Mutating a minibinder against a general stress protein

The target is a general stress protein from Hyphomicrobiales with an FMN-binding split barrel domain, and the sequence here may cover only one domain. The binding site spans several strands, their neighbouring loops and a short helical stretch.

Target sequence: MSNDDTRDQDRVWDLMKKIGFAMLVTRDGDRLRARPMSAYLARDENMVYFLTDARHHKDEEIARSPQVNLSFADASSQKYVSITGTAAISNDRGKIRELFTTTAKAWWDSAEDPNIRLLRITPDDAEFWDSPGTVVSYVKMAAAAVTGTRPDVGDNRKVAM

Starting minibinder, 77 residues: GEELKKELKDYLKSFGGLFSPESVKFLLENATDDDISEFLNAAKNYKSDKRMVVLFYAALFTSVAETADPEAFKEFF

Modelled complex:
């Protein structure tokens, strides 16, 4: 792994942390489904975790099609990360307790709730856009796309995770 | 306004269920006209590139979520 790859991987983790929210995209047969989720970023494990509810049927979708996308974006700073990853659902109660914070109490009364599941995502690769937080707005990007010339939305890099 | 929200709703529906109904409802109830306009201007010319549309949608959601009531997010977990 090159020094450039390590630097890019570190930058991906930094961007995900700054943004915080992700759209999780899963496959349901031939269809894609996207929903927002709040991520727990485990940089030292090279994992992204979510707490989810077994009653929401993500287990079945993921079991059949574990390839997922995580999309982190903040338009005001023009920071974007697109993660391709491999997802698994787990009932690891130790990890669930570790991740269960005061914020999770808005959704479950305690970490012992039997409906809580761990959604574990191994990032496989990422693309990211790391431009300054100044105005080069969506309008400029739309106009360039119409002409077939894509405006530079900042540093666009693809990295293996 | 209601006209811009209708435009957003129609645009998102053109993706045949890609975006969760709960997240679309949340955006229609909470997004400002500036948020919606920025999304539509960026995303409309990328309709065949679902990855880019999802990224722009994530940006819209993040902008709205900064001010939203945490209770409104329960159905997203």
């Amino acid at each position: 792994m090159s020094n450039d790859d390590t630097r890019d991987q570190d930058r991906v983790w930094d961007l995900m942390k700054k943004i915080g929210f992700a759209m999780l995209v899963t496959r349901d047969g031939d269809r894609l489904r996207a929903r927002p989720m709040s991520a727990y970023l485990a940089r030292d494990e090279n994992m992204v975790y979510f707490l989810t509810d077994a009653r929401h049927h993500k287990d079945e979708e993921i079991a059949r099609s574990p390839q997922v996308n995580l999309s982190f974006a903040d338009a005001s700073s023009q920071k974007y990360v697109s993660i391709t990853g491999t997802a698994a659902i787990s009932n690891d109660r130790g990890k669930i307790r570790e991740l269960f914070t005061t914020t999770a109490k808005a959704w479950w009364d305690s970490a012992e709730d039997p409906n809580i599941r761990l959604l574990r995502i191994t990032p496989d690769d990422a693309e990211f856009w790391d431009s300054p937080g100044t105005v080069v707005s969506y309008v400029k990007m739309a106009a360039a796309a119409v002409t077939g010339t894509r405006p530079d939305v900042g540093d666009n890099r693809k990295v293996a995770m | 306004g209601e006209e811009l929200k209708k435009e957003l709703k129609d645009y998102l529906k053109s993706f045949g269920g890609l975006f969760s109904p709960e997240s679309v409802k949340f955006l229609l109830e909470n997004a400002t006209d500036d948020d919606i306009s920025e999304f539509l201007n960026a995303a409309k010319n990328y309709k065949s590139d679902k990855r880019m549309v999802v990224l722009f949608y994530a940006a819209l959601f993040t902008s709205v979520a900064e001010t939203a009531d945490p209770e409104a997010f329960k159905e997203f977990f």

All structures and binding changes here are computed, and none has been checked by experiment. Each mutant is built from the best design so far, called the baseline, and compared with it. Mutations are always in the binder.

1. Does Leu55Gln weaken the predicted interaction with the target? Yes, it weakens it. Leu55, in the binder's helix 4, rests against target Ser71 and Trp129, while the mutant has no reliable bound arrangement. A polar amide is probably a poor substitute for leucine against the tryptophan ring. The starting design remains the baseline.

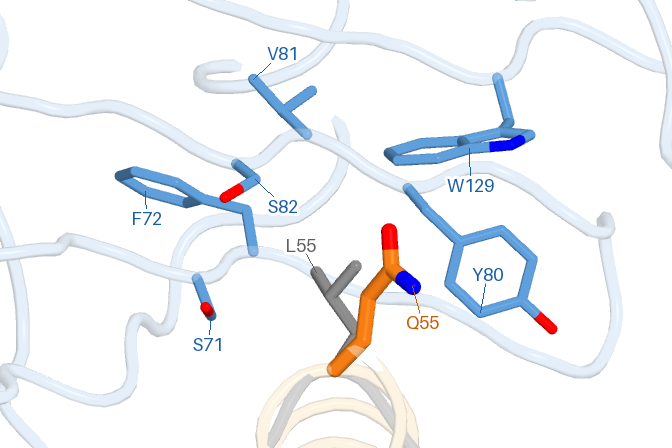
Leu55Gln overlaid on the baseline pose near target Ser71, Tyr80 and Trp129, with the old side chain gray, the new one orange and target residues blue, as in all close-ups. Dashes in these pictures mark polar contacts in a single prediction; the text goes by what most predictions agree on, which may be fewer bonds.

2. Do Phe15Tyr and Glu75Arg together hurt or help predicted binding? They help. Position 15, in helix 1, makes no lasting target contact with either ring. Glu75 in helix 5 makes none either, but arginine there grazes target Trp107. Arginine can lie favorably against an aromatic ring, though so light a contact cannot establish which mutation matters. Both enter the baseline.

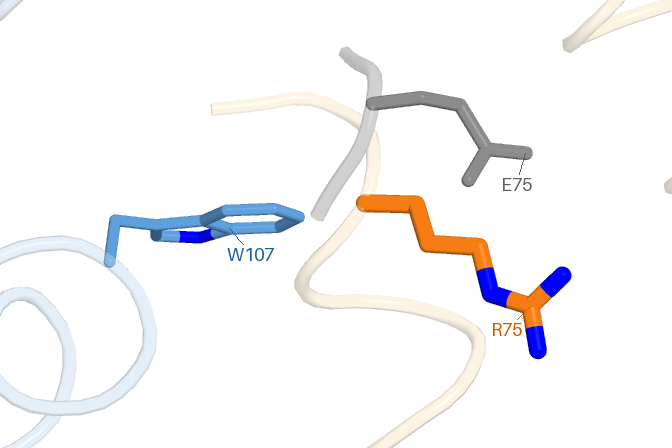
Glu75Arg beside target Trp107.

3. Do Phe61Met and Phe73Pro strengthen predicted binding? No, it gets much weaker. Phe61 in helix 4 lies against target Phe21 and Pro36, and Phe73 in helix 5 also meets target Phe21. The mutant cannot be placed with confidence. It loses both rings from this hydrophobic patch, and proline may also distort the helix, so either mutation could be responsible. Neither is kept.

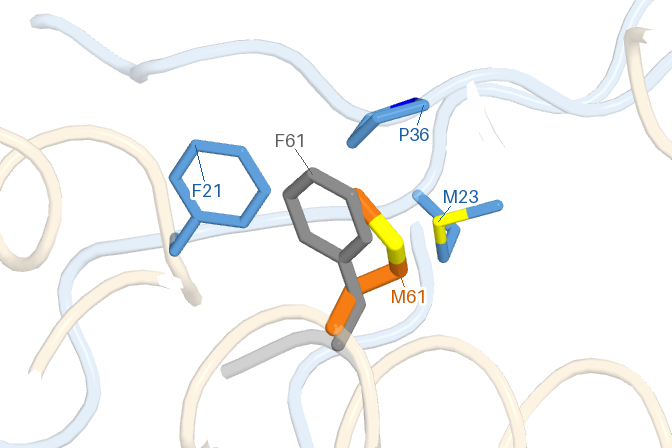
Phe61Met overlaid on the baseline pose, with target Phe21, Met23 and Pro36.

4. Do Val54Lys and Phe76Trp weaken the modelled interaction? Yes, greatly. Val54 in helix 4 contacts target Met23, and Phe76 in helix 5 contacts target Pro36. No dependable complex emerges for the mutant. Lysine may bring a charge into a nonpolar spot, or tryptophan may be too bulky, but the pair does not separate these explanations. The baseline stands.

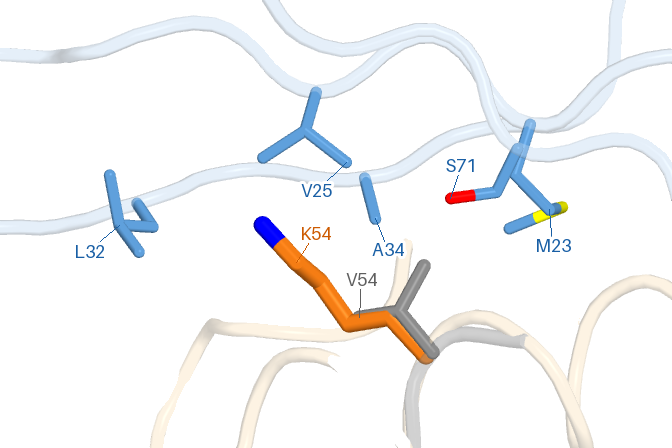
Val54Lys overlaid on the baseline pose, with target Met23, Val25 and Leu32.

5. Is Phe73Tyr expected to hurt or help binding? It hurts badly. Phe73 sits against target Phe21, and with tyrosine the binder's placement becomes uncertain. The only addition is a hydroxyl, which suggests that this spot lacks either room or a hydrogen-bond partner for it. The mutation is dropped.

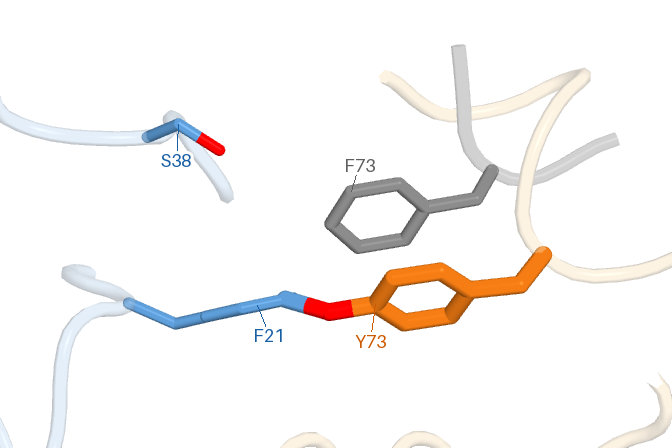
Phe73Tyr with target Phe21 and Ser38.

6. Do Thr62Asn and Phe73Leu strengthen computed binding? Yes, they strengthen it. Thr62 in helix 4 only brushes target Phe21 and Ala73, whereas asparagine hydrogen-bonds to the backbone of target Ala73. Leu73 keeps the contact with target Phe21, so an aromatic ring is not essential there, and binder Phe61 gains contact with target Met23. The amide's longer reach is a plausible benefit, although neither mutation is tested alone. Both join the baseline.

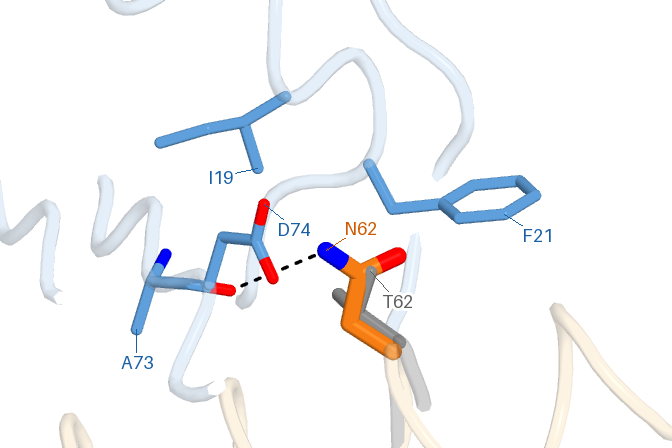
Thr62Asn with target Ile19, Phe21, Ala73 and Asp74.

7. Does Leu18Thr weaken the predicted interaction? Yes, by a wide margin. Leu18, in a binder loop, leans on target Leu32 and Arg33 while its backbone hydrogen-bonds to that of target Ala34. The mutant finds no convincing position. Shorter, polar threonine probably cannot supply the packing that holds this loop along the target strand. Leucine stays.

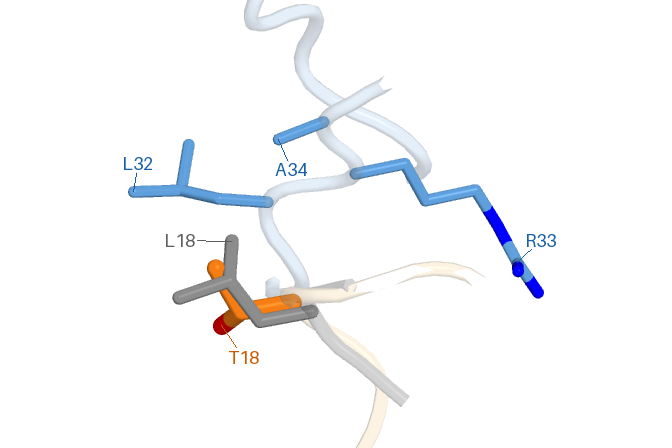
Leu18Thr beside target Leu32, Arg33 and Ala34.

8. Do Tyr57Phe and Lys74Arg hurt or help modelled binding? They hurt considerably. Position 57 in helix 4 meets target Met23 with either ring. In helix 5, Arg74 settles against target Trp107, where lysine only skims target Ala106 and Trp107, and binder Met52 gains contact with target Pro132. However, binder Gly17 loses its backbone hydrogen bond to target Arg33, and binder Ser20 and Phe61 lose contact with target Arg35 and Met23 respectively. These distant losses may outweigh the gains, and the pair is discarded.

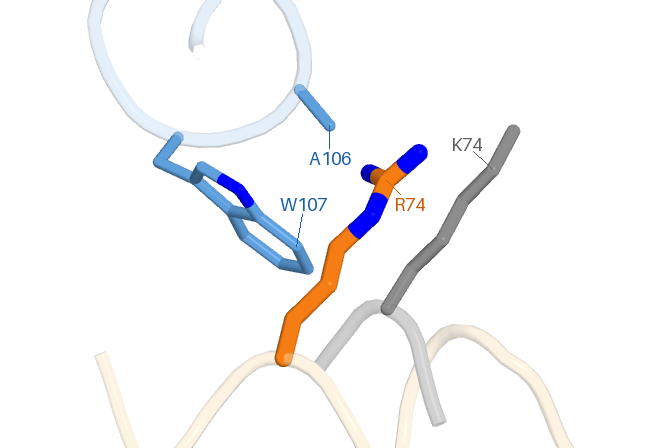
Lys74Arg with target Ala106 and Trp107.

9. Does Ala58Val strengthen predicted binding? No, it becomes far weaker. Ala58 in helix 4 sits against target Met23, and the valine mutant yields no trustworthy complex. The helix likely lies too close to the target strands here to admit a branched side chain. Alanine is retained.

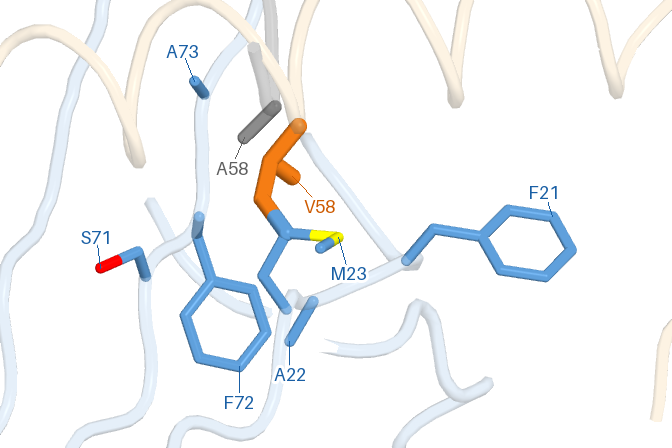
Ala58Val with target Phe21, Met23, Ser71 and Ala73.

10. Is Phe19Tyr expected to weaken the interaction? Yes, severely. Phe19, in the binder loop, has only glancing contact with target Ala34, yet the mutant has no well-defined binding position. That contact does not explain the loss; the ring may instead support the loop's shape in a way the hydroxyl disturbs. The baseline is unchanged.

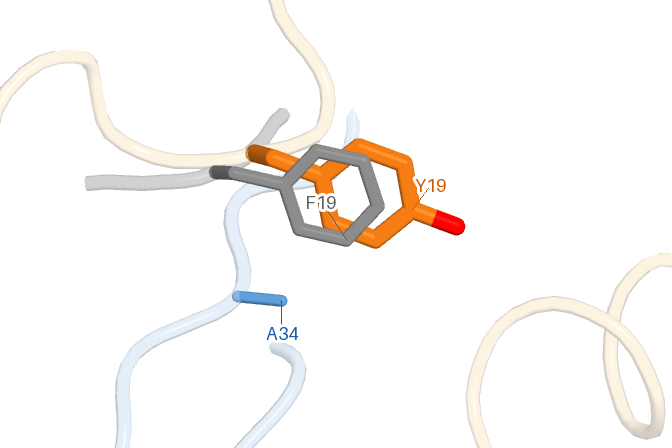
Phe19Tyr near target Ala34.

11. Does Lys50Ile hurt or help computed binding? It helps greatly. Position 50 in helix 4 just grazes target Leu32, both before and after. The changes appear elsewhere: binder Lys74 gains a backbone hydrogen bond to target Trp107, binder Arg75 settles onto that same tryptophan, and binder Phe76 meets target Phe21. Meanwhile binder Phe61 loses contact with target Met23, and binder Phe77 with target Pro36 and Met37. Isoleucine may suit the neighbouring leucine better than a charge does, or steady the binder's fold, but the local contact alone does not explain the gain. This mutant becomes the baseline.

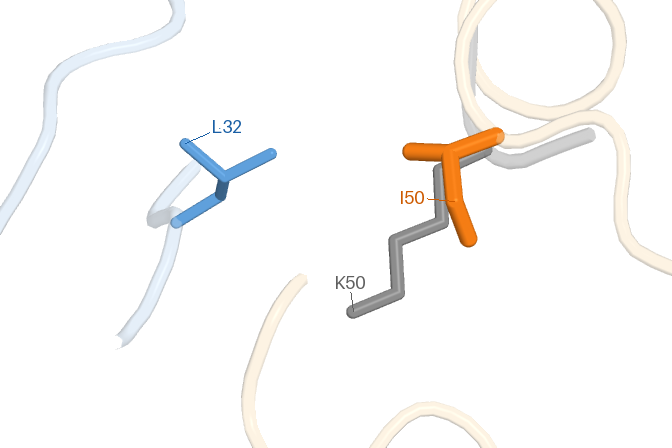
Lys50Ile beside target Leu32.

12. Does Ala59Gly strengthen modelled binding? No, it falls sharply. Ala59 in helix 4 fits against target Ala73 and Ala75, which glycine hardly reaches. Binder Phe61 regains target Met23, but the hydrogen bond and packing that binder Lys74, Arg75 and Phe76 acquired in the previous mutant disappear. Removing the methyl probably leaves a gap and loosens the helix. The mutation is not kept.

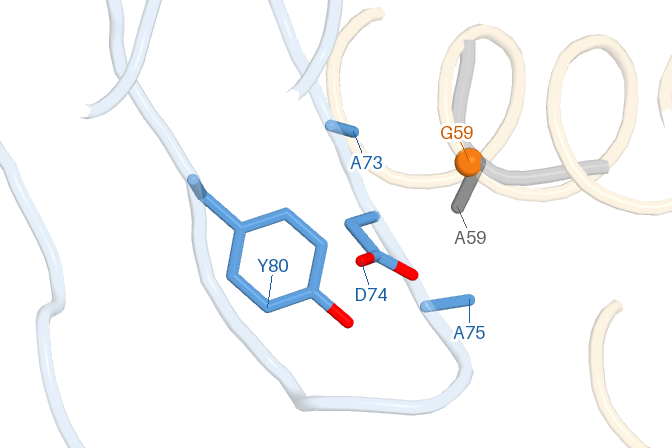
Ala59Gly with target Ala73, Asp74, Ala75 and Tyr80.

13. Do Gly17Glu and Phe61Tyr weaken the predicted interaction? Yes, substantially. Loop residue Gly17 lightly touches target Arg31, Leu32 and Arg33, and glutamate forms salt bridges with both arginines. Tyr61 keeps target Phe21 and Pro36 and adds Met23, while binder Phe76 gains target Trp107 and Trp108. Against this, binder Gly16 loses its backbone hydrogen bond to target Arg31, binder Asn62 loses its bond to the backbone of target Phe21, and binder Ala65 leaves that ring. The loop may need glycine's flexibility, or the hydroxyl may displace helix 4. Neither mutation is carried forward.

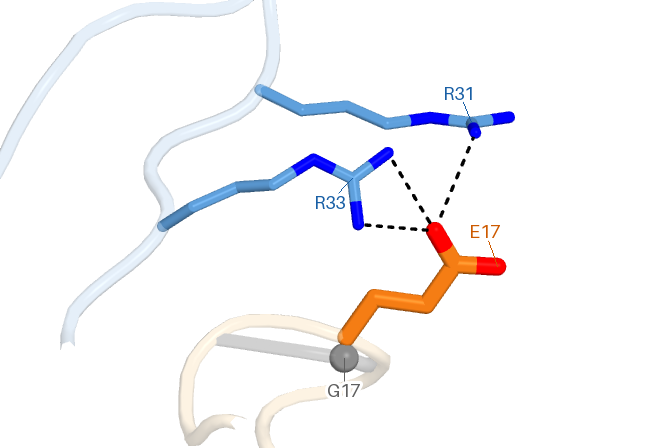
Gly17Glu with target Arg31 and Arg33.

14. Are Arg51Glu and Arg75Glu expected to hurt or help binding? They hurt a great deal. Arg51 in helix 4 contacts target Ser82 and forms a salt bridge with target Glu127, while Arg75 lies on target Trp107. The mutant cannot be positioned reliably. Glu51 would face a like charge, a likely penalty, but the return to glutamate at 75 may contribute too. Both arginines stay.

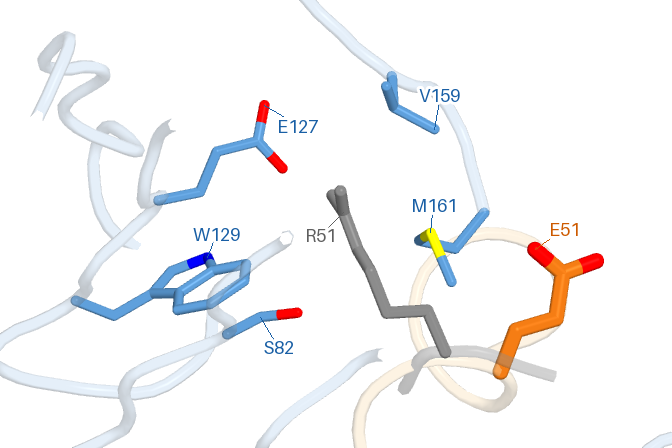
Arg51Glu overlaid on the baseline pose, with target Ser82, Glu127 and Trp129.

15. Do Leu18Ala and Ala59Glu strengthen predicted binding? No, it is far weaker. Ala18 preserves the backbone hydrogen bond with target Ala34 but gives up leucine's packing along target Leu32 to Ala34. Glu59 keeps target Ala75, loses target Ala73, and both contacts and hydrogen-bonds to target Tyr80. Binder Lys74 and Phe77 move against target Trp107 in place of Arg75, and binder Phe76 loses target Phe21 and its backbone bond with target Ser38. The new contacts apparently do not make up for those lost, and the pair is dropped.

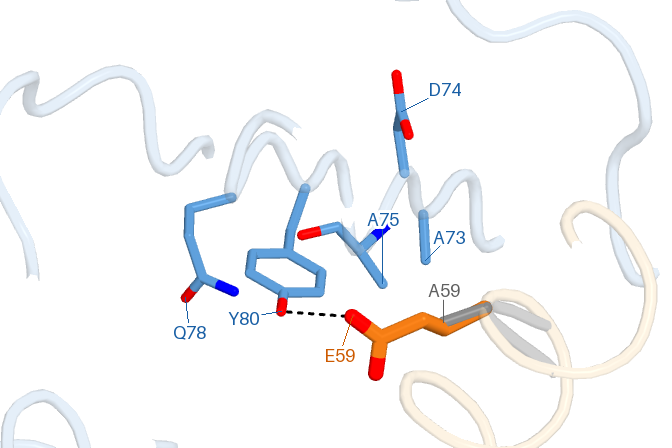
Ala59Glu, with the baseline binder overlaid on the mutant's pose, near target Ala73, Ala75 and Tyr80.

16. Does Ser23Lys weaken the computed interaction? Yes, drastically. Ser23 in helix 2 nestles against target Pro36, and no credible bound position is found with lysine. A long, charged side chain probably does not fit, and nearby target Arg35 could repel it. Serine remains.

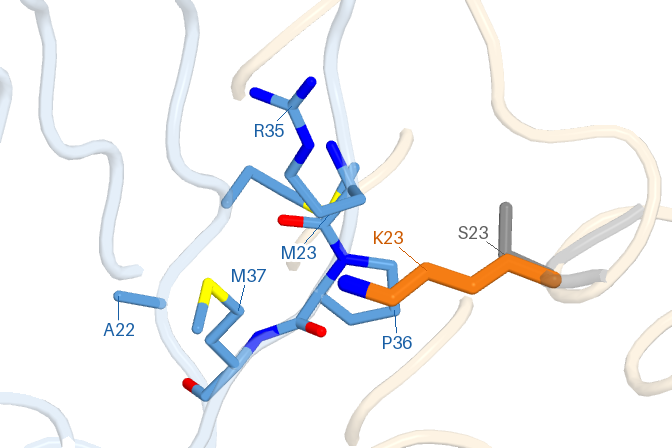
Ser23Lys overlaid on the baseline pose, with target Arg35, Pro36 and Met37.

17. Do Phe56Tyr and Ala58Gly, both in helix 4, hurt or help predicted binding? They hurt heavily. Position 56 contacts target Tyr80 with either ring, but Gly58 only skims target Met23 and Ala73, where alanine sits firmly on Met23. Binder Lys74 and Arg75 also lose their hydrogen bond and packing with target Trp107, and binder Phe76 leaves target Phe21. The resemblance to Ala59Gly points toward the glycine, without clearing the tyrosine. The baseline holds.

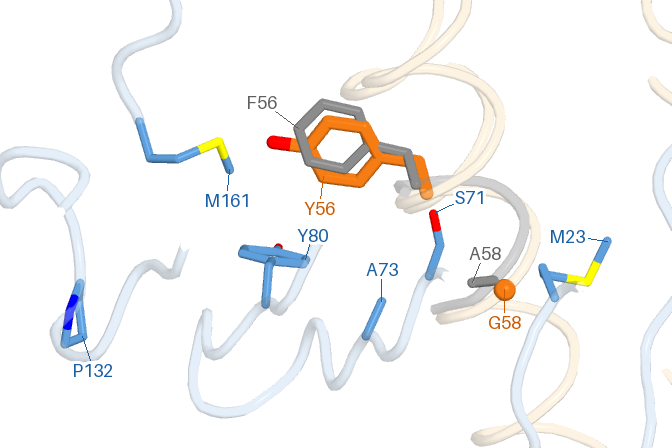
Ala58Gly and Phe56Tyr with target Met23, Ser71, Ala73 and Tyr80.

18. Do Phe19Asn and Ser23Lys strengthen modelled binding? No, it is much weaker. In the baseline, Phe19 brushes target Ala34 and Ser23 meets target Pro36; the mutant's placement is unresolved. Ser23Lys has this effect alone, so all that can be said of asparagine is that it does not rescue it. Neither is kept.

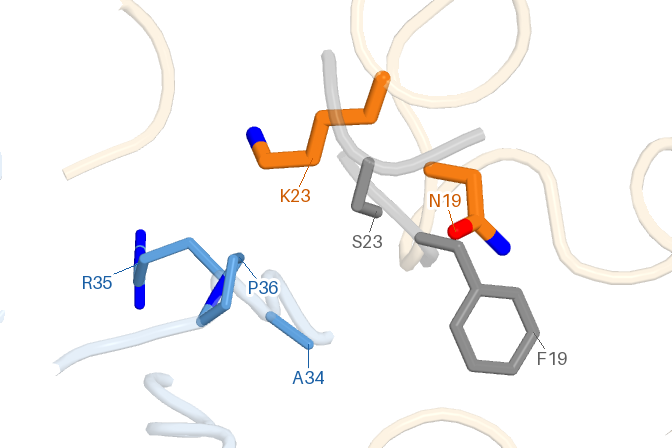
Ser23Lys and Phe19Asn with target Ala34, Arg35 and Pro36.

The best design overall is mutant 11, carrying Phe15Tyr, Lys50Ile, Thr62Asn, Phe73Leu and Glu75Arg. It is predicted to bind far better than the starting design, with a confidently modelled interface.

Final sequence: GEELKKELKDYLKSYGGLFSPESVKFLLENATDDDISEFLNAAKNYKSDIRMVVLFYAALFNSVAETADPEALKRFF

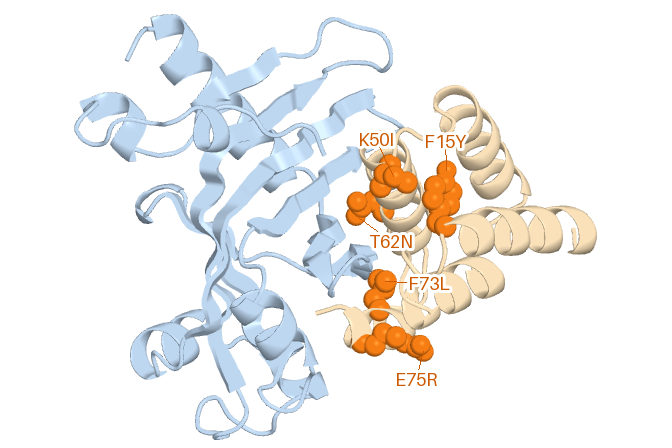
The whole final complex, with the target pale blue, the binder pale orange and side chains that differ from the start as orange spheres.

For this target, the predictions favor a closely fitted, mostly nonpolar helix 4. Binder Leu55 covers target Ser71, Tyr80, Ser82 and Trp129, while Val54, Tyr57 and Ala58 meet target Met23. Alanine suits positions 58 and 59, and isoleucine is preferred over lysine at 50. Target Phe21 and Pro36 gather hydrophobic partners, with binder Phe61 and Phe76 meeting both and Leu73 meeting Phe21.

The favored polar contacts are binder Asn62 with the backbone of target Phe21 and Ala73, and binder Arg51 with target Glu127, while binder Lys74 and Arg75 engage target Trp107. These rest on contacts and paired mutations rather than isolated tests. In the binder loop, Leu18 supplies packing and, with Ser20, pairs its backbone with target Ala34.

The predictions argue against polar replacements at binder positions 18 and 55, an added hydroxyl at 19 or 73, a long charged residue at 23, extra bulk at 58 and glycine at 59. They also warn against judging a design by a new salt bridge or hydrogen bond when established contacts are lost elsewhere.